# Mutating a nanobody against a NIPSNAP domain

An arginine on one of the target's helices meets a tyrosine, an aspartate and a serine of the starting binder, combining packing, a salt bridge and hydrogen bonding at one residue. The target is a bacterial NIPSNAP domain-containing protein, and the binder is a nanobody (VHH) of 122 residues.

Target sequence: MSAEVKTLDELAVGRTVELKIYQVKDGRWSEFLRCWRAVAALRQAAGFCIDFAVADVPGRRFIWAVSTASDFTEENVKYLSGDDRRAANVISDFIERFEIPKVIEIPIAPKNDGRP

Starting nanobody: QVQLQESGGGLVQAGGSLRLSCAVSGSLSNLIYMDWYRQAPGKQRELVASLIFDGSTKYADSVKGRFTITRDNAKNTVYLQMNSLKPEDTAVYYCHAAILFPSRYTSYGFYWGQGTQVTVSS

Modelled complex:
Amino acid sequence: MSAEVKTLDELAVGRTVELKIYQVKDGRWSEFLRCWRAVAALRQAAGFCIDFAVADVPGRRFIWAVSTASDFTEENVKYLSGDDRRAANVISDFIERFEIPKVIEIPIAPKNDGRP
Amino acid sequence: QVQLQESGGGLVQAGGSLRLSCAVSGSLSNLIYMDWYRQAPGKQRELVASLIFDGSTKYADSVKGRFTITRDNAKNTVYLQMNSLKPEDTAVYYCHAAILFPSRYTSYGFYWGQGTQVTVSS
Repeated sequence: MSAEVKTLDELAVGRTVELKIYQVKDGRWSEFLRCWRAVAALRQAAGFCIDFAVADVPGRRFIWAVSTASDFTEENVKYLSGDDRRAANVISDFIERFEIPKVIEIPIAPKNDGRP
Repeated sequence: QVQLQESGGGLVQAGGSLRLSCAVSGSLSNLIYMDWYRQAPGKQRELVASLIFDGSTKYADSVKGRFTITRDNAKNTVYLQMNSLKPEDTAVYYCHAAILFPSRYTSYGFYWGQGTQVTVSS
């Protein structure tokens, strides 16, 4: 504790990141990814950043995160209730189960090596 | 864990009325939206009516003026009042919701009911 460690509450005042963990249905990766690309485009058009997207192929999990500089809850409710996003609800046909917790981003010192 | 259960379907003659219910096993206070969909045999599922978090409602052109979506927060239930029913309204009707779970680490979920049959005879 004498080395400075922020509490989770202090870290929570930073920017909001929403983590998404999808269990993809067996044999449905191609349909899921096609639908996910449409959802990702809608997220970006609504002003969200996609921080990462990864597939755990042996576990059939798709894990991704979104964020925004704006009020995340207000923007997220507007996004989710929009006509275009609700039309993309077909993606749920390819998801067995999902968790969408809001998490706290833990800052990491940036690499200063010139890589993009 | 939230569950949605539709009820109120059945057989009705053309021109008649039915009220469908979508009972939510949790509170409606954080409903982002509730949609009613329908699907007739051999047809694509279509959006019929929407209730949005800001209180606004939307309807498919084919049901405007005939269908009304409402909510009863005390009963945690959303209704679809269907008047002037036509044989082309025959379908399985599904409710679908997005529900916010406010907490220190806010989350949300998407939910589908299992469907209720509506049959409109001429």

All structures and binding changes here are computational predictions, not laboratory observations. Residues are numbered sequentially along each chain, not by an antibody scheme. Each candidate adds one nanobody mutation to the best design so far and is compared with that design.

## Phe53Tyr

Problem: Does Phe53Tyr, in CDR2, strengthen the binder's hold on the target?

Solution: No, predicted binding stays roughly where it was. Either ring rests against the target's Val77 and Ser81, and the added hydroxyl finds no partner. The binder's Thr106 gains a hydrogen bond to target Thr73, without evident benefit. Phe53 stays.

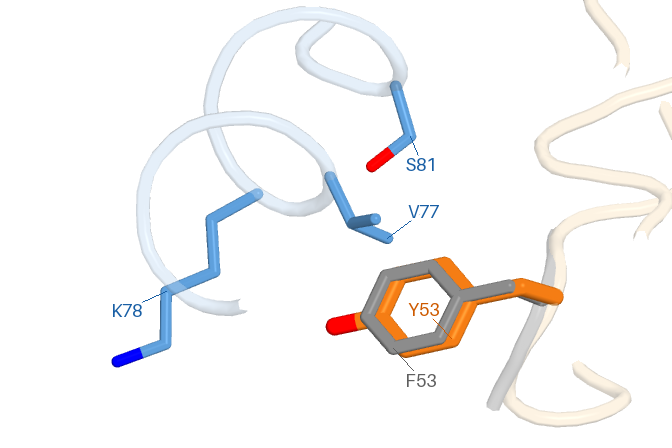
Phe53Tyr near target Val77, Lys78 and Ser81, with the old side chain gray, the new one orange and target residues blue. Dashes in these pictures mark polar contacts in a single prediction; the text follows the consensus of the predictions, so the two can differ.

## His96Glu

Problem: There is budget only for variants that improve binding. Does His96Glu, in CDR3, qualify?

Solution: It doesn't; predicted binding is flat. Glutamate hydrogen-bonds to target Asn89 just as histidine does, so one polar partner seems to substitute for another. A new backbone hydrogen bond between binder Ser107 and target Ile100 does not tip the balance. His96 stays.

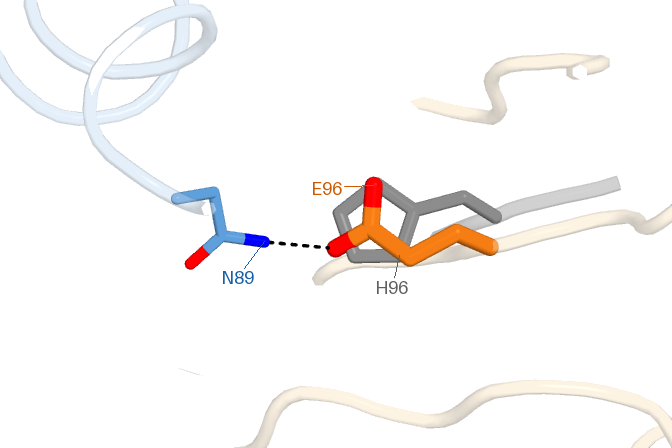
His96Glu beside target Asn89.

## Tyr108Trp

Problem: What would you expect from Tyr108Trp, in CDR3?

Solution: Expect stronger binding, probably, and this becomes the best design so far. Tryptophan keeps tyrosine's hydrogen bond to target Glu18 and its contact with Leu80 and Ile100, while giving up packing against Glu18 and hydrogen bonds to Lys20 and Arg43. The broader ring may suit that hydrophobic surface better.

Elsewhere, binder Tyr37 and Ser107 gain hydrogen bonds to the target backbone at Arg86 and Ile100, respectively, and binder Phe110 shifts from target Leu80 to Ser92.

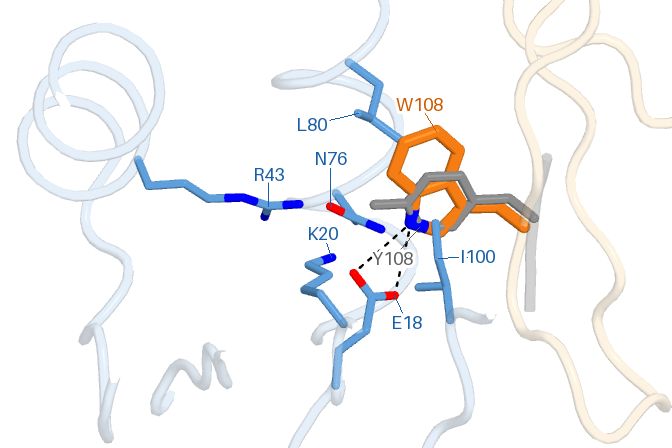
Tyr108Trp among target Glu18, Lys20, Arg43, Leu80 and Ile100.

## Ser107Arg

Problem: Would Ser107Arg, in CDR3, count as an affinity-maturing change?

Solution: No, it sharply erodes predicted affinity. Serine hydrogen-bonds to target Glu18 and the Ile100 backbone, and touches Lys102. Arginine retains the backbone-to-backbone bond but merely lies against Glu18 and Ile100, forming no salt bridge. Binder Phe110 also loses target Ser92. A long, positive side chain probably fits poorly so near the target's Lys102. Ser107 stays.

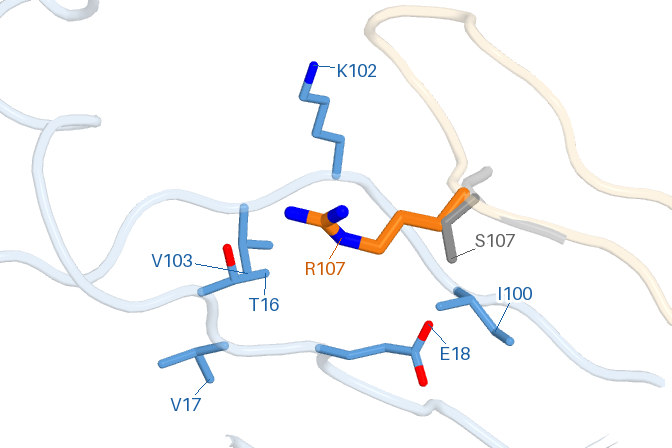
Ser107Arg near target Glu18, Ile100 and Lys102.

## Tyr33Arg

Problem: Is Tyr33Arg, in CDR1, neutral as far as binding goes?

Solution: No, it is predicted to be highly detrimental. Tyrosine lies across target Leu80, Ser81 and Arg86 and hydrogen-bonds to Asn89. Arginine keeps only Ser81 of these, adding a salt bridge to Asp83 and hydrogen bonds to the Ser81 and Gly82 backbone.

Binder Tyr37 and Ser50 also lose their bonds to target Arg86, and binder Ile32 loses target Val77. The salt bridge apparently cannot repay the disruption around Arg86. Tyr33 stays.

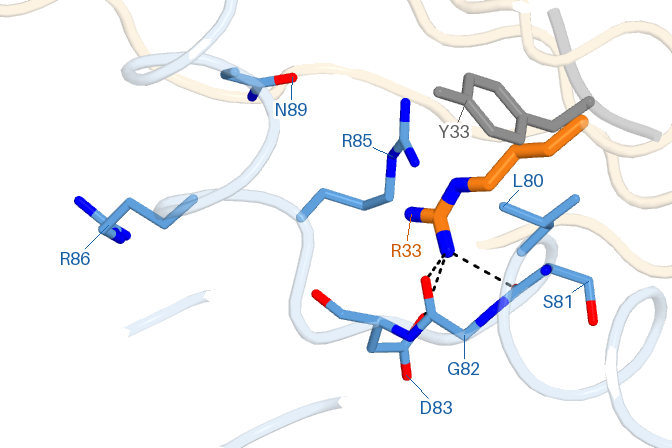
Tyr33Arg with target Leu80, Ser81, Asp83, Arg86 and Asn89.

## Phe110Trp

Problem: Does Phe110Trp, in CDR3, tighten the binder's grip?

Solution: Yes, it strengthens predicted binding and is carried forward alongside Trp108. Phenylalanine touches target Ser92 and Phe98; tryptophan also reaches Tyr22, Ile95 and Ile100. The larger ring probably fills this mostly hydrophobic patch more completely. Nearby, binder Ser107 trades its side-chain hydrogen bond to the target's Ile100 backbone for packing against Glu18 and Ile100.

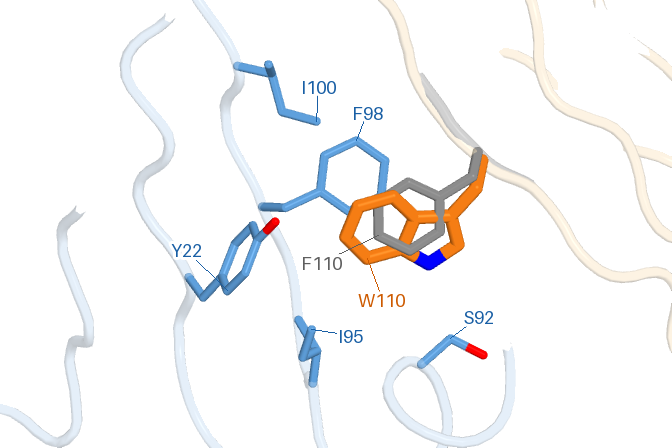
Phe110Trp among target Tyr22, Ser92, Ile95, Phe98 and Ile100.

## Phe53Trp

Problem: Only improved binders earn a place in the budget. Does Phe53Trp, in CDR2, qualify?

Solution: It doesn't; computed binding is level. Tryptophan still covers target Val77, and a hydrogen bond to Ser81 replaces the packing there. The larger ring reaches no new residue, so this looks like an even exchange. Phe53 stays.

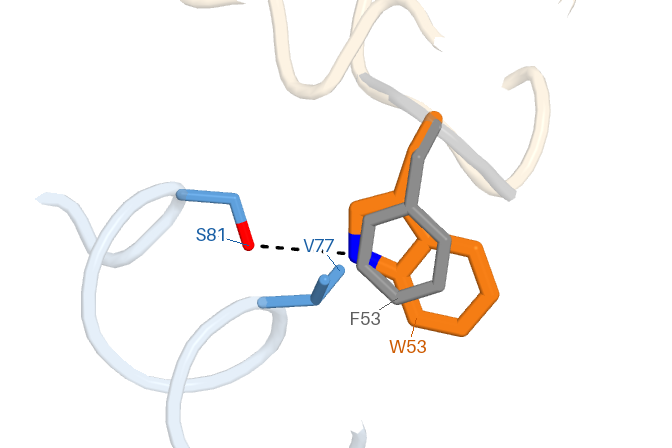
Phe53Trp beside target Val77 and Ser81.

## Thr106Trp

Problem: What would you expect if Thr106Trp were introduced into CDR3?

Solution: Expect roughly unchanged binding. Threonine only grazes target Ile100 and Pro101, whereas tryptophan settles against both, and the backbone of binder Ser103 gains a hydrogen bond to target Lys102. The contacts do not explain why this brings no benefit. Thr106 stays.

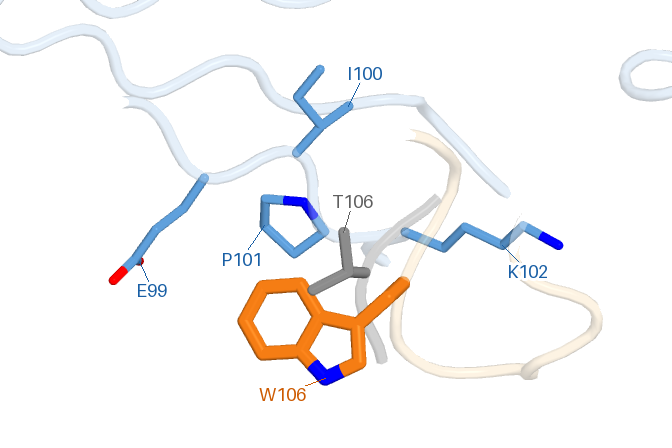
Thr106Trp near target Ile100, Pro101 and Lys102.

## Arg104Gly

Problem: Would Arg104Gly, in CDR3, be considered affinity maturation?

Solution: Yes, it matures predicted affinity and joins both tryptophans in the best design so far. Arginine has no lasting contact with the target. Glycine's backbone hydrogen-bonds to target Lys102, as do the backbones of binder Phe101, Ser103 and Thr106.

Glycine's flexibility may let the loop curl around the lysine, and removing a like charge may help too. The gain comes despite binder Ile32, Leu100 and Ser107 losing contacts with target Ser81, Val77 and Glu18, respectively.

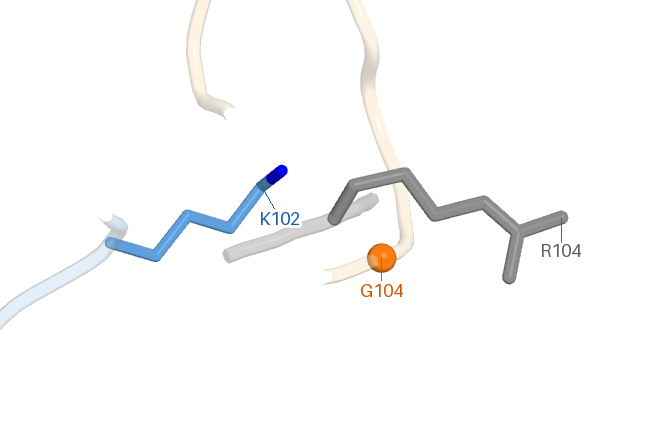
Arg104Gly beside target Lys102.

## Ile32Lys

Problem: Is Ile32Lys, in CDR1, a neutral change?

Solution: No, predicted binding is far weaker. Isoleucine nestles against the target's helical Val77 and Leu80. With lysine, the binder cannot be placed reliably, so its new contacts are unknown. Putting a charge against those nonpolar side chains is a plausible cause. Ile32 stays.

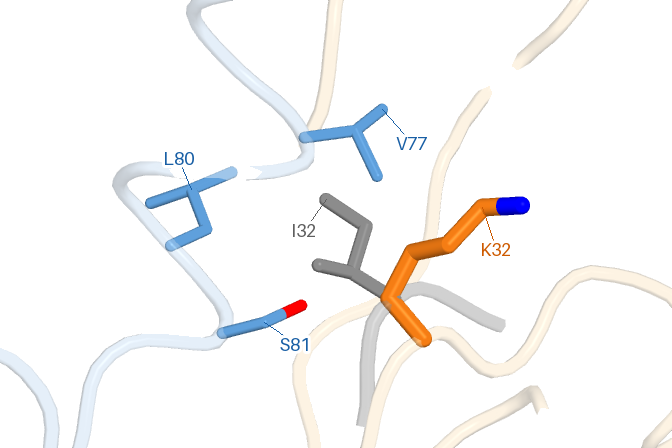
Ile32Lys near target Val77, Leu80 and Ser81.

## Tyr105Lys

Problem: Does Tyr105Lys, in CDR3, strengthen the hold on the target?

Solution: No, modelled binding gets weaker. Tyrosine hydrogen-bonds to target Glu99 and leans on Pro101. Lysine loses both and keeps only the backbone-to-backbone bond with target Lys102. It forms no salt bridge with Glu99, which suggests that a well-placed ring and hydroxyl serve better here than an opposite charge. Tyr105 stays.

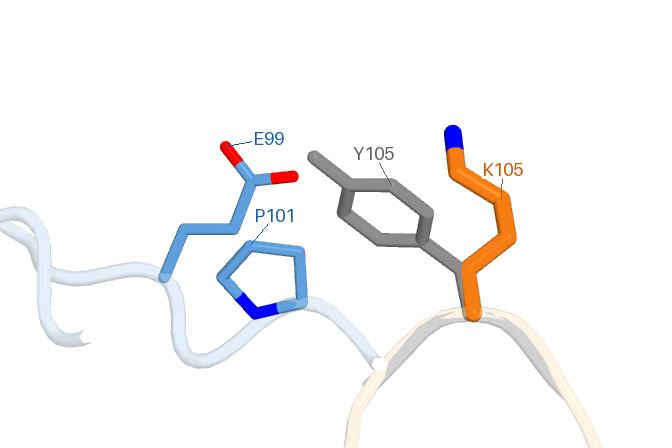
Tyr105Lys beside target Glu99 and Pro101.

## Ile32Ser

Problem: The budget covers only gains in binding. Does Ile32Ser, in CDR1, make the cut?

Solution: It doesn't; predicted binding goes down. Serine still touches target Val77 and adds hydrogen bonds to the Val77 and Ser81 backbone, but loses Leu80. Binder Leu100 gains target Asn76 and Val77, and binder Ser107 regains Glu18. However, binder Trp110 slips off target Tyr22 and Ile95, and binder Ser103 releases Lys102.

Taken with the lysine result, this suggests that position 32 needs hydrophobic bulk. Ile32 stays.

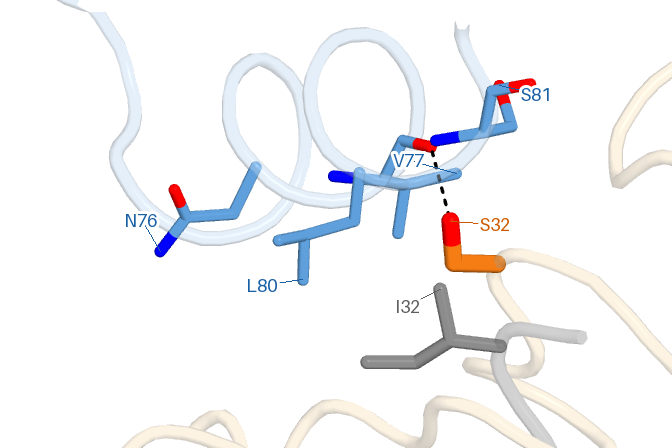
Ile32Ser with target Asn76, Val77, Leu80 and Ser81.

## Ile52Leu

Problem: What would you expect from Ile52Leu, in CDR2?

Solution: Expect about the same binding. Both isomers only brush target Ser81 and Arg86, so reshaping this side chain probably has little to act on. Ile52 stays.

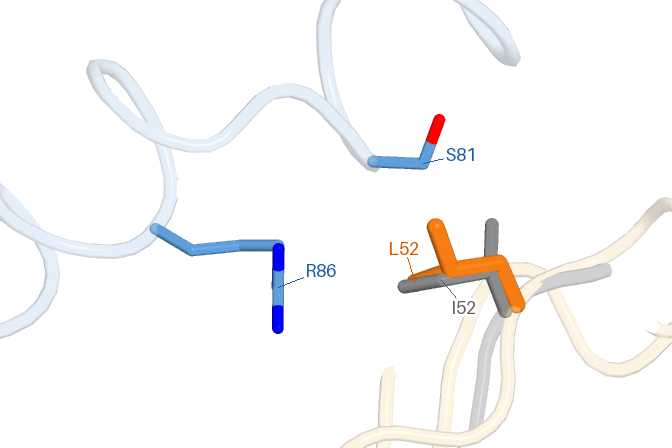
Ile52Leu near target Ser81 and Arg86.

## Phe53Tyr revisited

Problem: With Gly104, Trp108 and Trp110 in the binder, is Phe53Tyr an affinity-maturing change?

Solution: No, predicted affinity stays flat. Tyrosine now touches target Lys78 as well as Val77 and Ser81, to no clear advantage. All the aromatic rings tried here appear to cover this stretch of helix about equally well. Phe53 stays.

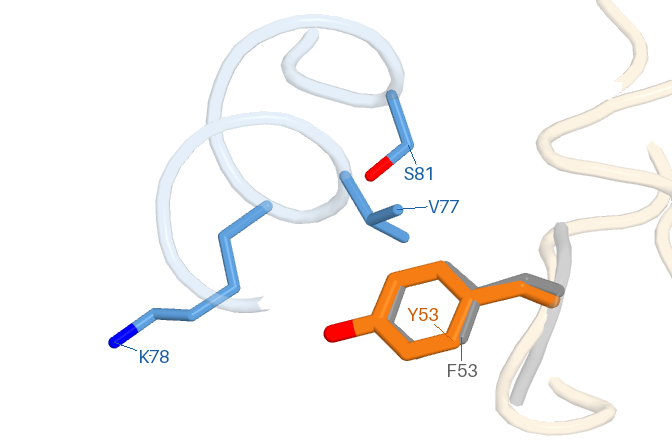
Phe53Tyr beside target Val77, Lys78 and Ser81.

## Ser107Thr

Problem: Is Ser107Thr, in CDR3, neutral for binding?

Solution: Yes, it is predicted to be neutral. Threonine preserves serine's backbone-to-backbone bond with target Ile100, and adds a side-chain hydrogen bond and packing at the same residue. Unlike arginine, this small, uncharged replacement seems easy to accommodate. Ser107 stays.

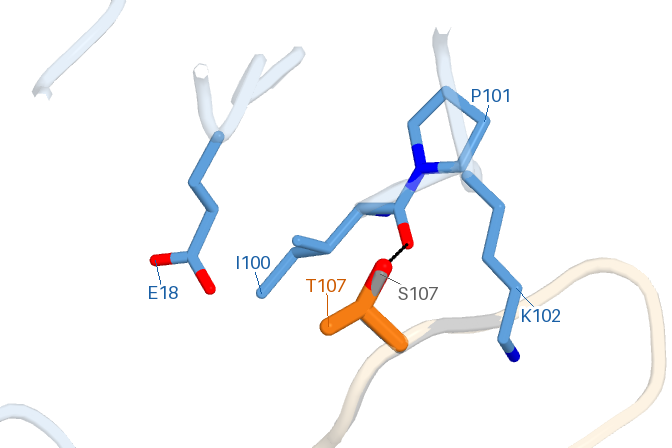
Ser107Thr near target Glu18, Ile100, Pro101 and Lys102.

## Tyr33Leu

Problem: Does Tyr33Leu, in CDR1, strengthen the binder's hold?

Solution: No, predicted binding weakens. Leucine keeps contact with target Ser81 and Arg86 but loses Leu80 and the hydrogen bond to Asn89. Binder Ser107 gains contacts with target Glu18 and Lys102, while binder Ser103 and Thr106 lose their backbone bonds to Lys102.

Both replacements for Tyr33 forfeit Leu80 and Asn89, so tyrosine's ability to reach both probably matters. Tyr33 stays.

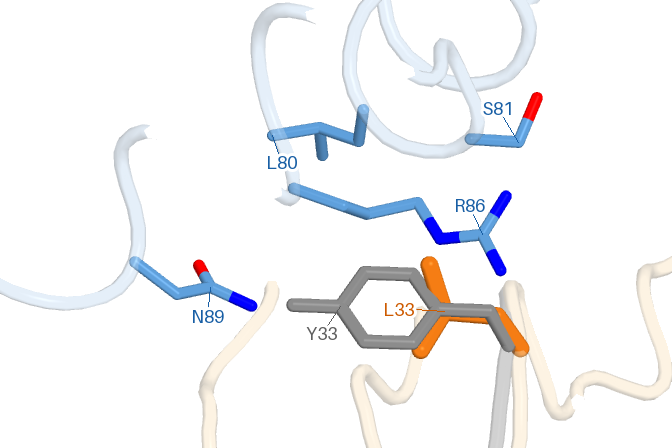
Tyr33Leu among target Leu80, Ser81, Arg86 and Asn89.

## The resulting design

The best design overall is Arg104Gly/Tyr108Trp/Phe110Trp. It is predicted to bind far better than the starting nanobody, and its interface is modelled with confidence.

Final sequence: QVQLQESGGGLVQAGGSLRLSCAVSGSLSNLIYMDWYRQAPGKQRELVASLIFDGSTKYADSVKGRFTITRDNAKNTVYLQMNSLKPEDTAVYYCHAAILFPSGYTSWGWYWGQGTQVTVSS

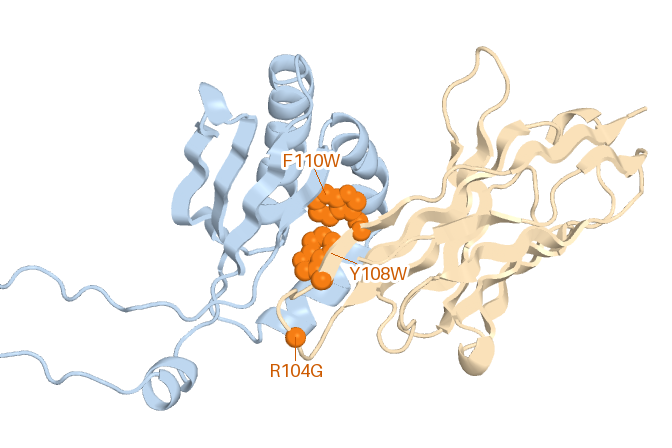
The whole final complex, with the target pale blue, the binder pale orange and the side chains that differ from the start as orange spheres.

## What this target wants from a binder

The predictions favor large aromatics in CDR3: Trp108 against target Glu18, Leu80 and Ile100, and Trp110 against Tyr22, Ser92, Ile95 and Phe98. They also favor glycine at binder position 104, where the loop backbone gathers around target Lys102, then tyrosine at 105 for target Glu99 and Pro101, and a small serine or threonine at 107.

In CDR1, they favor hydrophobic Ile32 against target Val77 and Leu80, and Tyr33 spanning Leu80, Arg86 and Asn89. Salt bridges from binder Asp35, Arg45 and Lys58 to target Arg86, Asp93 and Asp83, respectively, are present in both the starting and final designs, though no candidate tests them. Binder positions 52, 53, 96 and 106 tolerate the replacements tried, without predicted gain.

The changes to avoid are long, positive side chains at binder positions 32, 33, 105 and 107, and smaller side chains at 32 and 33. Extra contacts alone are an unreliable guide, especially when they displace existing hydrophobic packing.